The target is a nuclear pore complex subunit from Bacteroidota, or possibly one domain of it.

Target sequence: MKDFVLEKTVKTPYVNCDSKSGVIKIIGRSIPENPEEFYLSIFDWIDKYFENPQKETTVNVQLEYINSGSSKFIMELFQRLQDYHDKGFLSKINWYYEEDDEAVLELGKHYQSMINIPFKLIEIY

Starting nanobody binder, numbered sequentially along the chain: QVQLVESGGGSVQPGESLRLSCQASGRFSDFLYTAWYRQAPGKQRELVARIFFFNRTNYGDSAWGRFTISRDNTRNTVYLQMTSLNVEDTAVYYCNGGILEGSDGIKVTDYWGRGTQVTVSS

Predicted complex (target, then binder):
Amino acid sequence: MKDFVLEKTVKTPYVNCDSKSGVIKIIGRSIPENPEEFYLSIFDWIDKYFENPQKETTVNVQLEYINSGSSKFIMELFQRLQDYHDKGFLSKINWYYEEDDEAVLELGKHYQSMINIPFKLIEIY
Amino acid sequence: QVQLVESGGGSVQPGESLRLSCQASGRFSDFLYTAWYRQAPGKQRELVARIFFFNRTNYGDSAWGRFTISRDNTRNTVYLQMTSLNVEDTAVYYCNGGILEGSDGIKVTDYWGRGTQVTVSS
Repeated sequence: MKDFVLEKTVKTPYVNCDSKSGVIKIIGRSIPENPEEFYLSIFDWIDKYFENPQKETTVNVQLEYINSGSSKFIMELFQRLQDYHDKGFLSKINWYYEEDDEAVLELGKHYQSMINIPFKLIEIY
Repeated sequence: QVQLVESGGGSVQPGESLRLSCQASGRFSDFLYTAWYRQAPGKQRELVARIFFFNRTNYGDSAWGRFTISRDNTRNTVYLQMTSLNVEDTAVYYCNGGILEGSDGIKVTDYWGRGTQVTVSS
């Protein structure tokens, strides 16, 4: 299983999907003009990874800015993880937010309320 | 401002079927989720069904196996197909939808319809 890395751009986050550690990172800004094109590659990797996953998969999300289009794909990402978790492939989500970024915190709370796997809201400075 | 308008409510006998419709003044493709809730006399409002942008669905316990939520983006309509209705399904049914709004795109605003009455009586 090969790792998947996308470098950060002004409109898209850094993505690192590490099959050996079971750690997925999505960090930066998510305002792509075509969020489907960007996020479908991540979904494809995730589905292949879960054919033989690590005992627990950790997804770390740290988005300083996100548009409405991306928010729908982030929900789908989390629901995809929930499907695998419900099949016994344990997953957890860490949502990072800066102390004074009330908007990112509130979005994280909204996702947390709708997702049934471990979902932590983690403040950073 | 988004408006949600329910239709298709009415009176039916136990065992019959009914389809509720919800239309939005905006596009349902802009919604993170759309849902049906209901509130029976003397009871708290409860989730019946929810559909997300990618057609994933959640069902409340009372609806499981009998009700189906669906979305038709061409008609900009969300449906609740109810089958095998019984008197305990008598309630006002509300359409709900969440939209991510604002320039930063991170505040979810919940919109609610005014509701449509469903009455099941023998």

The structures described here, and the binding outcomes drawn from them, are computed rather than measured.

The first variant carries the binder mutations R50W and F54D, both in CDR2. In the starting design, Arg50 grazes target Met114, while Phe54 lies against target Lys72, Phe73 and Glu76. The pair appears detrimental to predicted binding, and the starting design remains the current lead. No reliable pose emerges, so the new contacts are unknown. Replacing an aromatic ring with a carboxylate beside target Glu76 may cost packing and add repulsion, although the bulky tryptophan could also contribute.

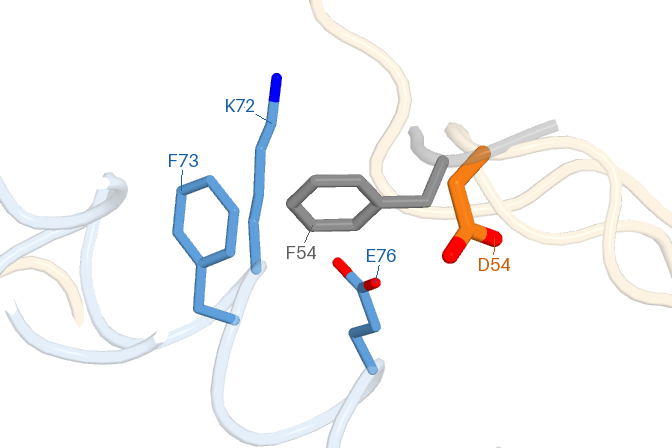
Binder mutation F54D is shown with the old side chain in gray, the new one in orange, and target Lys72, Phe73 and Glu76 in blue. In every panel, a dashed line is a polar contact in that particular model; the text follows the consensus of the predictions, so the two can differ.

Y33S in CDR1 is paired with F53M in CDR2. Binder Tyr33 rests on target His110 and Met114, and binder Phe53 on target Lys72. Modelling the pair suggests poorer binding to the target, so neither mutation is kept. The binder again cannot be placed with confidence. Loss of aromatic surface against the target helices is a plausible cause, but the two mutations cannot be separated.

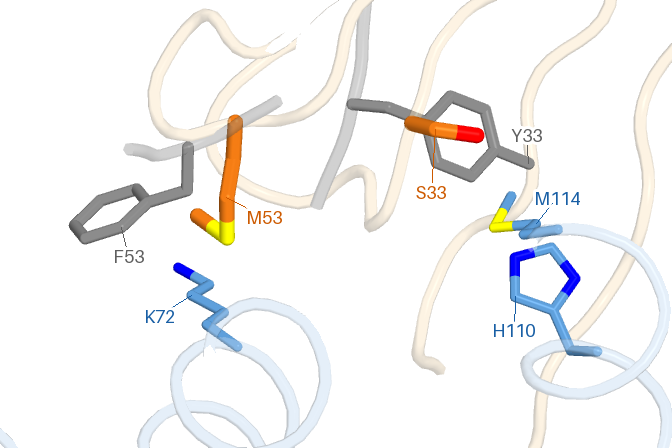
Binder mutations Y33S and F53M are shown with target Lys72, His110 and Met114.

L32E in CDR1 is combined with S103D in CDR3. Binder Leu32 sits against target Lys72 and Met75, whereas Ser103 only brushes target Tyr65. This variant's predicted affinity probably rises above that of the current lead, and both mutations are carried forward. Glu32 contacts target His110 and hydrogen-bonds to it, Asp103 finds no stable partner, and binder Ser29 loses its backbone hydrogen bond to target Lys72. The pairing of carboxylate and imidazole is a reasonable explanation, though this variant does not isolate it.

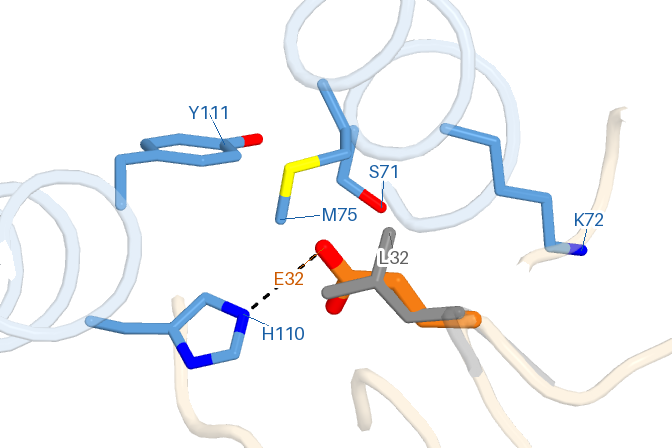
Binder mutation L32E is shown with target Ser71, Lys72, Met75, His110 and Tyr111.

S29N and L100G alter binder Ser29 in CDR1, now in marginal contact with target Lys72, and Leu100 in CDR3, which covers target Ser68 and Ser71. The pair appears inconsequential for predicted binding and is not retained. Asn29 makes a backbone hydrogen bond to target Lys72, while Gly100 scarcely reaches the two serines. Binder Glu32 gains contact with target Lys72 and Met75, and binder Phe54 leaves that lysine. These gains and losses may roughly cancel.

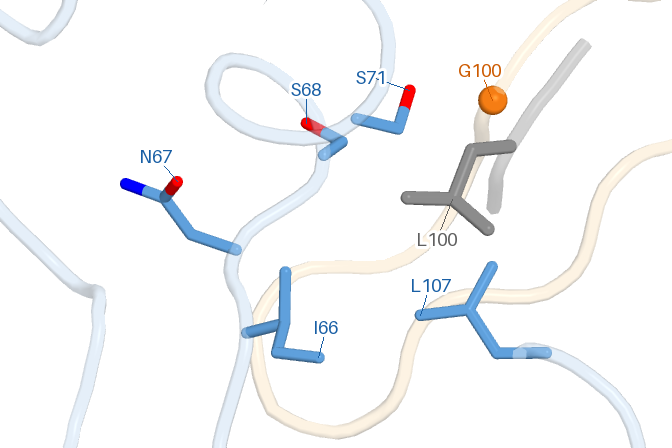
Binder mutation L100G is shown with target Ile66, Asn67, Ser68, Ser71 and Leu107.

L100N alone replaces the same leucine, over target Ser68 and Ser71, with a polar residue of similar size. Modelling L100N suggests essentially unchanged binding, and the current lead stands. Asn100 contacts both serines and hydrogen-bonds to target Ser71. Binder Ser29 recovers its bond to target Lys72, and binder Glu32 reaches target Lys72 and Met75. The added hydrogen bonding may only repay the cost of stripping water from the amide.

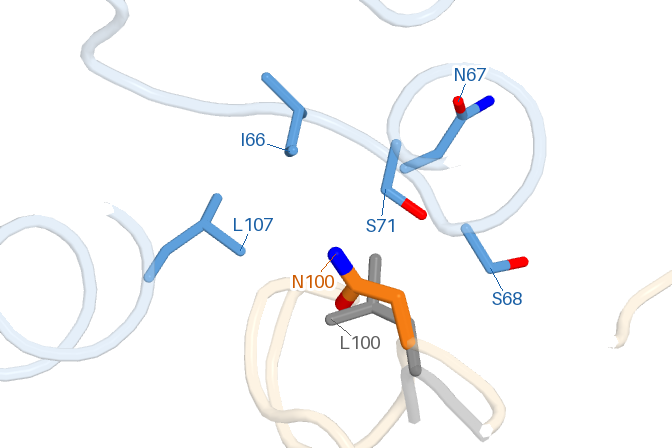
Binder mutation L100N is shown beside target Ser68 and Ser71, with Ile66, Asn67 and Leu107 also drawn.

S29Q is paired with I106V in CDR3. Binder Ser29 grazes target Lys72, and Ile106 lies against target Ile66 and Leu107. The variant's computed affinity probably stays level with that of the current lead, so it is set aside. Gln29 forms the backbone hydrogen bond to target Lys72, Val106 contacts target Ala103 and Leu107, and binder Tyr33 loses target His110. The contacts seem to be redistributed without net benefit.

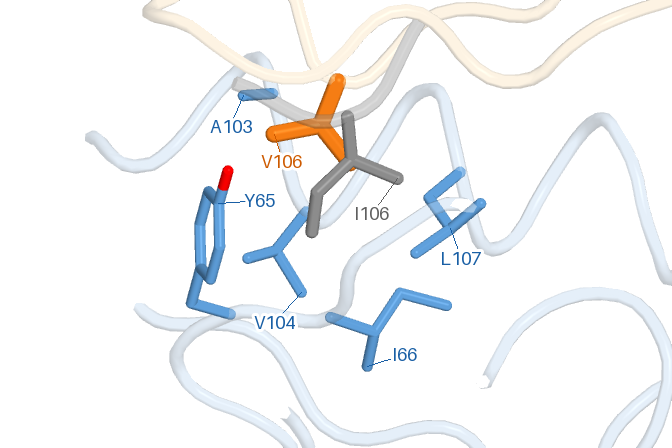
Binder mutation I106V is shown with target Tyr65, Ile66, Ala103, Val104 and Leu107.

R50K and F54A change binder Arg50, at the edge of target Met114, and Phe54, which spans target Lys72, Phe73 and Glu76. Together they appear detrimental to modelled binding and are dropped. Lys50 remains peripheral, and Ala54 retains only target Glu76. Binder Tyr33 and Phe52 lose target His110 and Met114, respectively, although binder Phe53 gains target Phe73 and the Ser29 bond returns. Both variants lacking the Phe54 ring fare worse, which suggests that its packing matters, but both also replace Arg50.

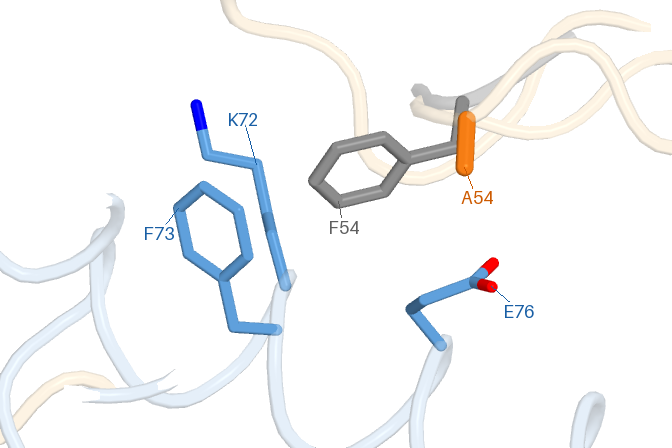
Binder mutation F54A is shown with target Lys72, Phe73 and Glu76.

E32L is combined with L100F. Binder Glu32 hydrogen-bonds to target His110, and Leu100 contacts target Ser68 and Ser71. The calculation suggests poorer binding to the target, and the current lead is unchanged. Leu32 touches target Met75 in place of His110, Phe100 extends across both serines to target Lys72, and binder Ser29 regains its bond to that lysine. The lost histidine interaction or crowding by the ring could each account for the decline.

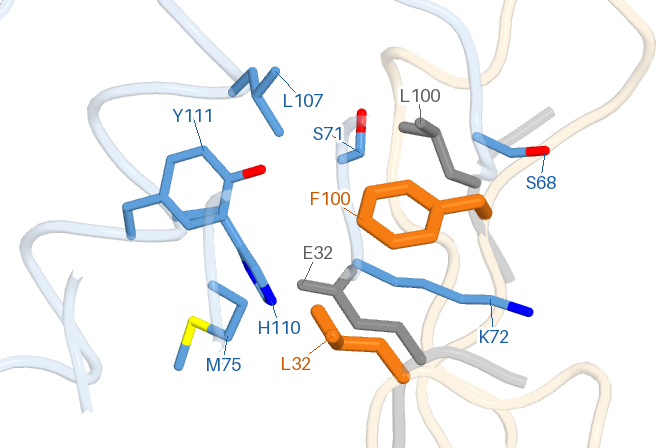
Binder mutations L100F and E32L are shown with target residues including Ser68, Ser71, Lys72, Met75 and His110.

G105L adds a side chain at binder Gly105 in CDR3, which makes only glancing contact with target Tyr65. The G105L variant's predicted affinity probably remains close to that of the current lead, and glycine is kept. Leu105 rests on target Ala103, and binder Ser29 again bonds to target Lys72. A small added hydrophobic contact here seems insufficient to matter.

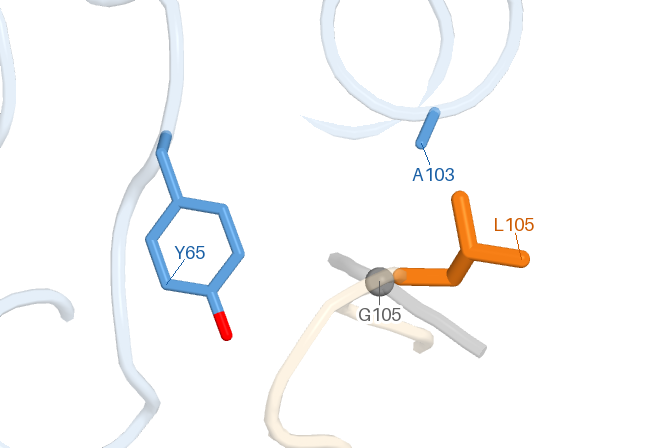
Binder mutation G105L is shown with target Tyr65 and Ala103.

R56K changes binder Arg56 in CDR2, which lies along target Glu76 and Gln79 and forms salt bridges with target Glu76 and Asp83. R56K appears beneficial to predicted binding and joins the current lead. Lys56 hydrogen-bonds to target Gln79 and sits against Asp83, preserving that salt bridge. Elsewhere, the binder's Ser29 bond returns, and its Glu32 and Phe53 gain target Met75 and Phe73, respectively. Binder Tyr33 loses target His110, and binder Phe54 loses target Lys72 and Phe73. In the starting design Arg56 lies near the like charge of target Arg80, so the more compact lysine may reach Asp83 with less repulsion.

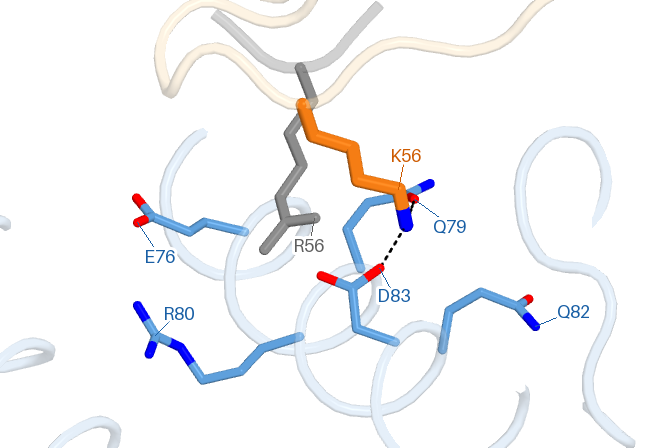
Binder mutation R56K is shown with target Glu76, Gln79, Arg80, Gln82 and Asp83.

D104I and V108I both fall in CDR3, where binder Asp104 contacts target Tyr65 and Val108 contacts target His110. Modelling them suggests little change in binding, and the variant is not adopted. Ile104 stays on the tyrosine, and Ile108 adds target Leu107 to its histidine contact, while binder Lys56 loses its hydrogen bond to target Gln79. The extra packing may be offset by that loss.

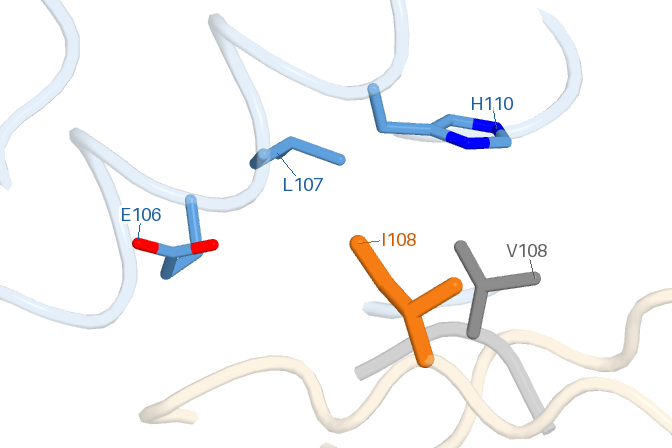
Binder mutation V108I is shown with target Glu106, Leu107 and His110.

I106F enlarges binder Ile106, which now nestles among target Ile66, Asn67, Ser68 and Leu107. The I106F variant's computed affinity probably sinks below that of the current lead, so it is discarded. Phe106 keeps target Ile66 and Leu107 but loses Asn67 and Ser68. The rigid ring is likely too large to sit closely where the target loop meets the helices.

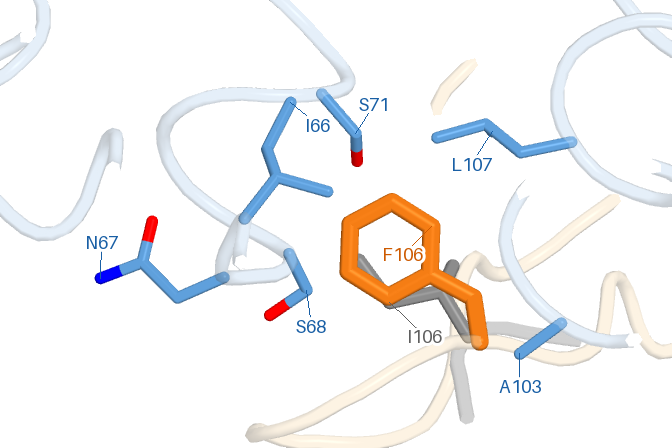
Binder mutation I106F is shown with target Ile66, Asn67, Ser68, Ser71, Ala103 and Leu107.

I106V alone shortens the same isoleucine, which touches target Ile66, Asn67, Ser68 and Leu107. The mutation appears beneficial to modelled binding and is carried forward. Val106 retains all of these partners except Ile66, so the contacts do not explain the gain, although a smaller branched residue may let CDR3 settle more comfortably. The earlier neutral result for I106V comes with Gln29 and Arg56 in the binder, suggesting that the benefit depends on context.

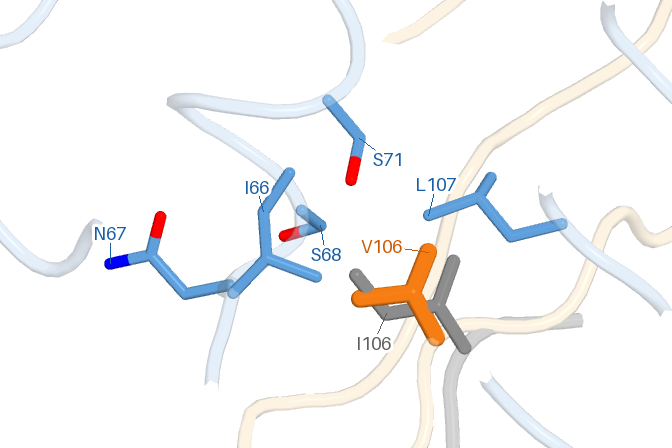
Binder mutation I106V is shown with target Ile66, Asn67, Ser68, Ser71 and Leu107.

D104I is next combined with G105R. In the current lead, Asp104 and Gly105 only skim target Tyr65 and Ala103, respectively. Modelling the pair suggests better binding to the target, and both are retained. Ile104 lies against target Tyr65, while Arg105 contacts target Ala103 and forms a salt bridge with target Asp101. Both new residues make main-chain hydrogen bonds with the backbone of target Ile66. Binder Val106 trades target Ser68 for Ser71, and target Lys72 gains contact with binder Glu32 while losing its bond to binder Ser29. Strand-like pairing supported by complementary charge plausibly anchors CDR3. D104I gives no benefit alongside V108I, which hints at a role for the arginine, but neither mutation is tested alone.

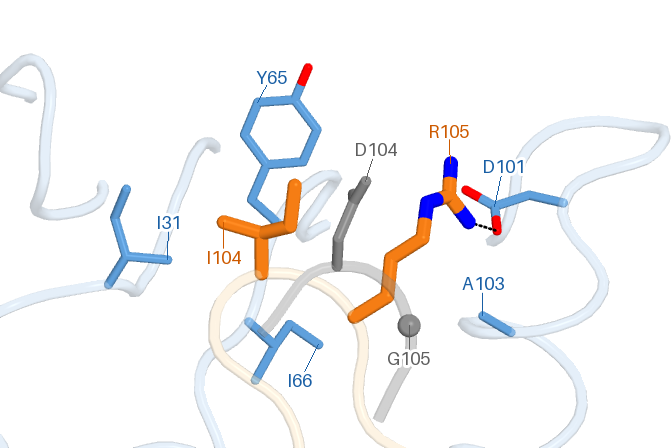
Binder mutations D104I and G105R are shown with target Ile31, Tyr65, Ile66, Asp101 and Ala103.

E32L alone replaces binder Glu32, which contacts target Lys72, Met75 and His110 and hydrogen-bonds to the histidine. The E32L variant's predicted affinity probably falls below that of the current lead, and glutamate stays. Leu32 keeps target Lys72 and Met75 but loses His110. The main-chain bonds from binder Gly102 and Arg105 to target Ser68 and Ile66 also disappear, as does the packing of binder Lys56 against target Asp83. New contacts from binder Ser29, Ile104 and Arg105 to target Lys72, Ile31 and Glu64, respectively, do not compensate. This single mutation isolates the preference for glutamate, whose bond to His110 may help hold the whole binder in register.

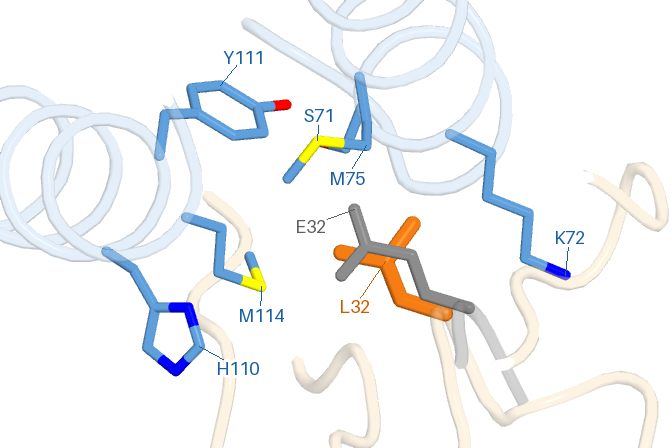
Binder mutation E32L is shown with target Ser71, Lys72, Met75, His110, Tyr111 and Met114.

T34M in CDR1 accompanies F52W in CDR2. Binder Thr34 has no persistent target contact, whereas Phe52 sits among target Met75, Gln79 and Met114. The pair appears to make little difference to predicted binding and is not kept. Met34 likewise stays off the interface, Trp52 has the same partners as phenylalanine, and binder Phe54 loses a contact with target Met75. The site seems to accept a larger ring without rewarding it.

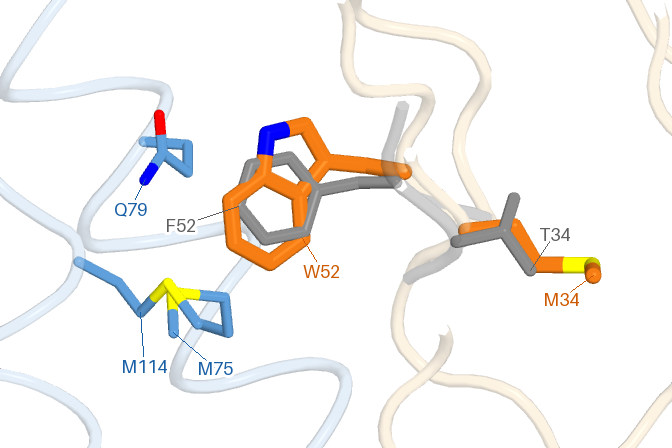
Binder mutations F52W and T34M are shown with target Met75, Gln79 and Met114.

L100F is paired with I104E. Binder Leu100 contacts target Ser71 and Lys72, while Ile104 rests on target Tyr65 and bonds to the backbone of target Ile66. The calculation suggests poorer binding to the target, and neither mutation is adopted. Phe100 spreads over target Ser68, Ser71, Lys72, Leu107, His110 and Tyr111, and Glu104 keeps its backbone bond but leaves the tyrosine. Binder Lys56 and Val106 add contacts with target Gln79 and Ser68, but binder Glu32 loses target Lys72 and binder Arg105 loses its bond to target Ile66. The ring may displace CDR3, or the carboxylate may suit the tyrosine surface poorly.

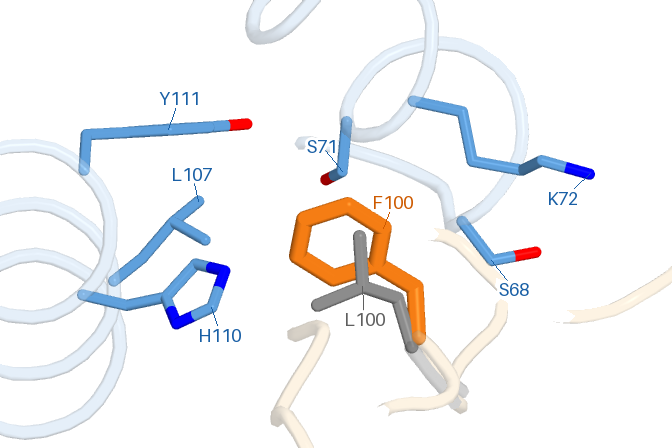
Binder mutation L100F is shown with target Ser68, Ser71, Lys72, Leu107, His110 and Tyr111.

The best design overall carries L32E, R56K, S103D, D104I, G105R and I106V. It is predicted to bind far better than the starting design, and its interface is modelled with confidence.

Final sequence: QVQLVESGGGSVQPGESLRLSCQASGRFSDFEYTAWYRQAPGKQRELVARIFFFNKTNYGDSAWGRFTISRDNTRNTVYLQMTSLNVEDTAVYYCNGGILEGDIRVKVTDYWGRGTQVTVSS

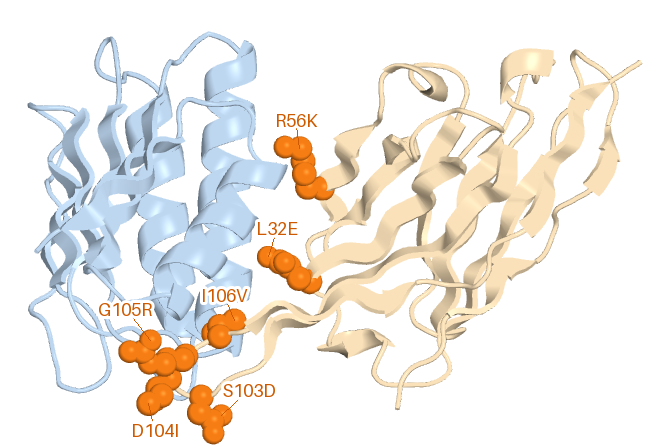
The final complex is shown with the target in pale blue, the binder in pale orange, and side chains that differ from the start as orange spheres.

Against this target, the predictions favor an aromatic patch flanked by specific polar contacts. Binder Tyr33, Phe52, Phe53 and Phe54 cover the helical face formed by target Lys72, Phe73, Met75, Glu76, Gln79, His110 and Met114. Glutamate is preferred over leucine at binder position 32, facing target His110, and lysine over arginine at position 56, facing target Gln79 and Asp83. In CDR3, the favored arrangement pairs the binder backbone with target Ile66 and Ser68, with hydrophobic Ile104 on target Tyr65, cationic Arg105 at target Asp101, and compact Val106 against target Leu107. Binder position 100 tolerates small or polar residues, and Asp103 has no evident role. The predictions argue against leucine at binder position 32 and a bulky ring at 106. Less certainly, because these mutations are seen only in pairs, they also disfavor removing the rings at 33, 53 or 54, replacing Arg50, and placing phenylalanine at 100 or glutamate at 104.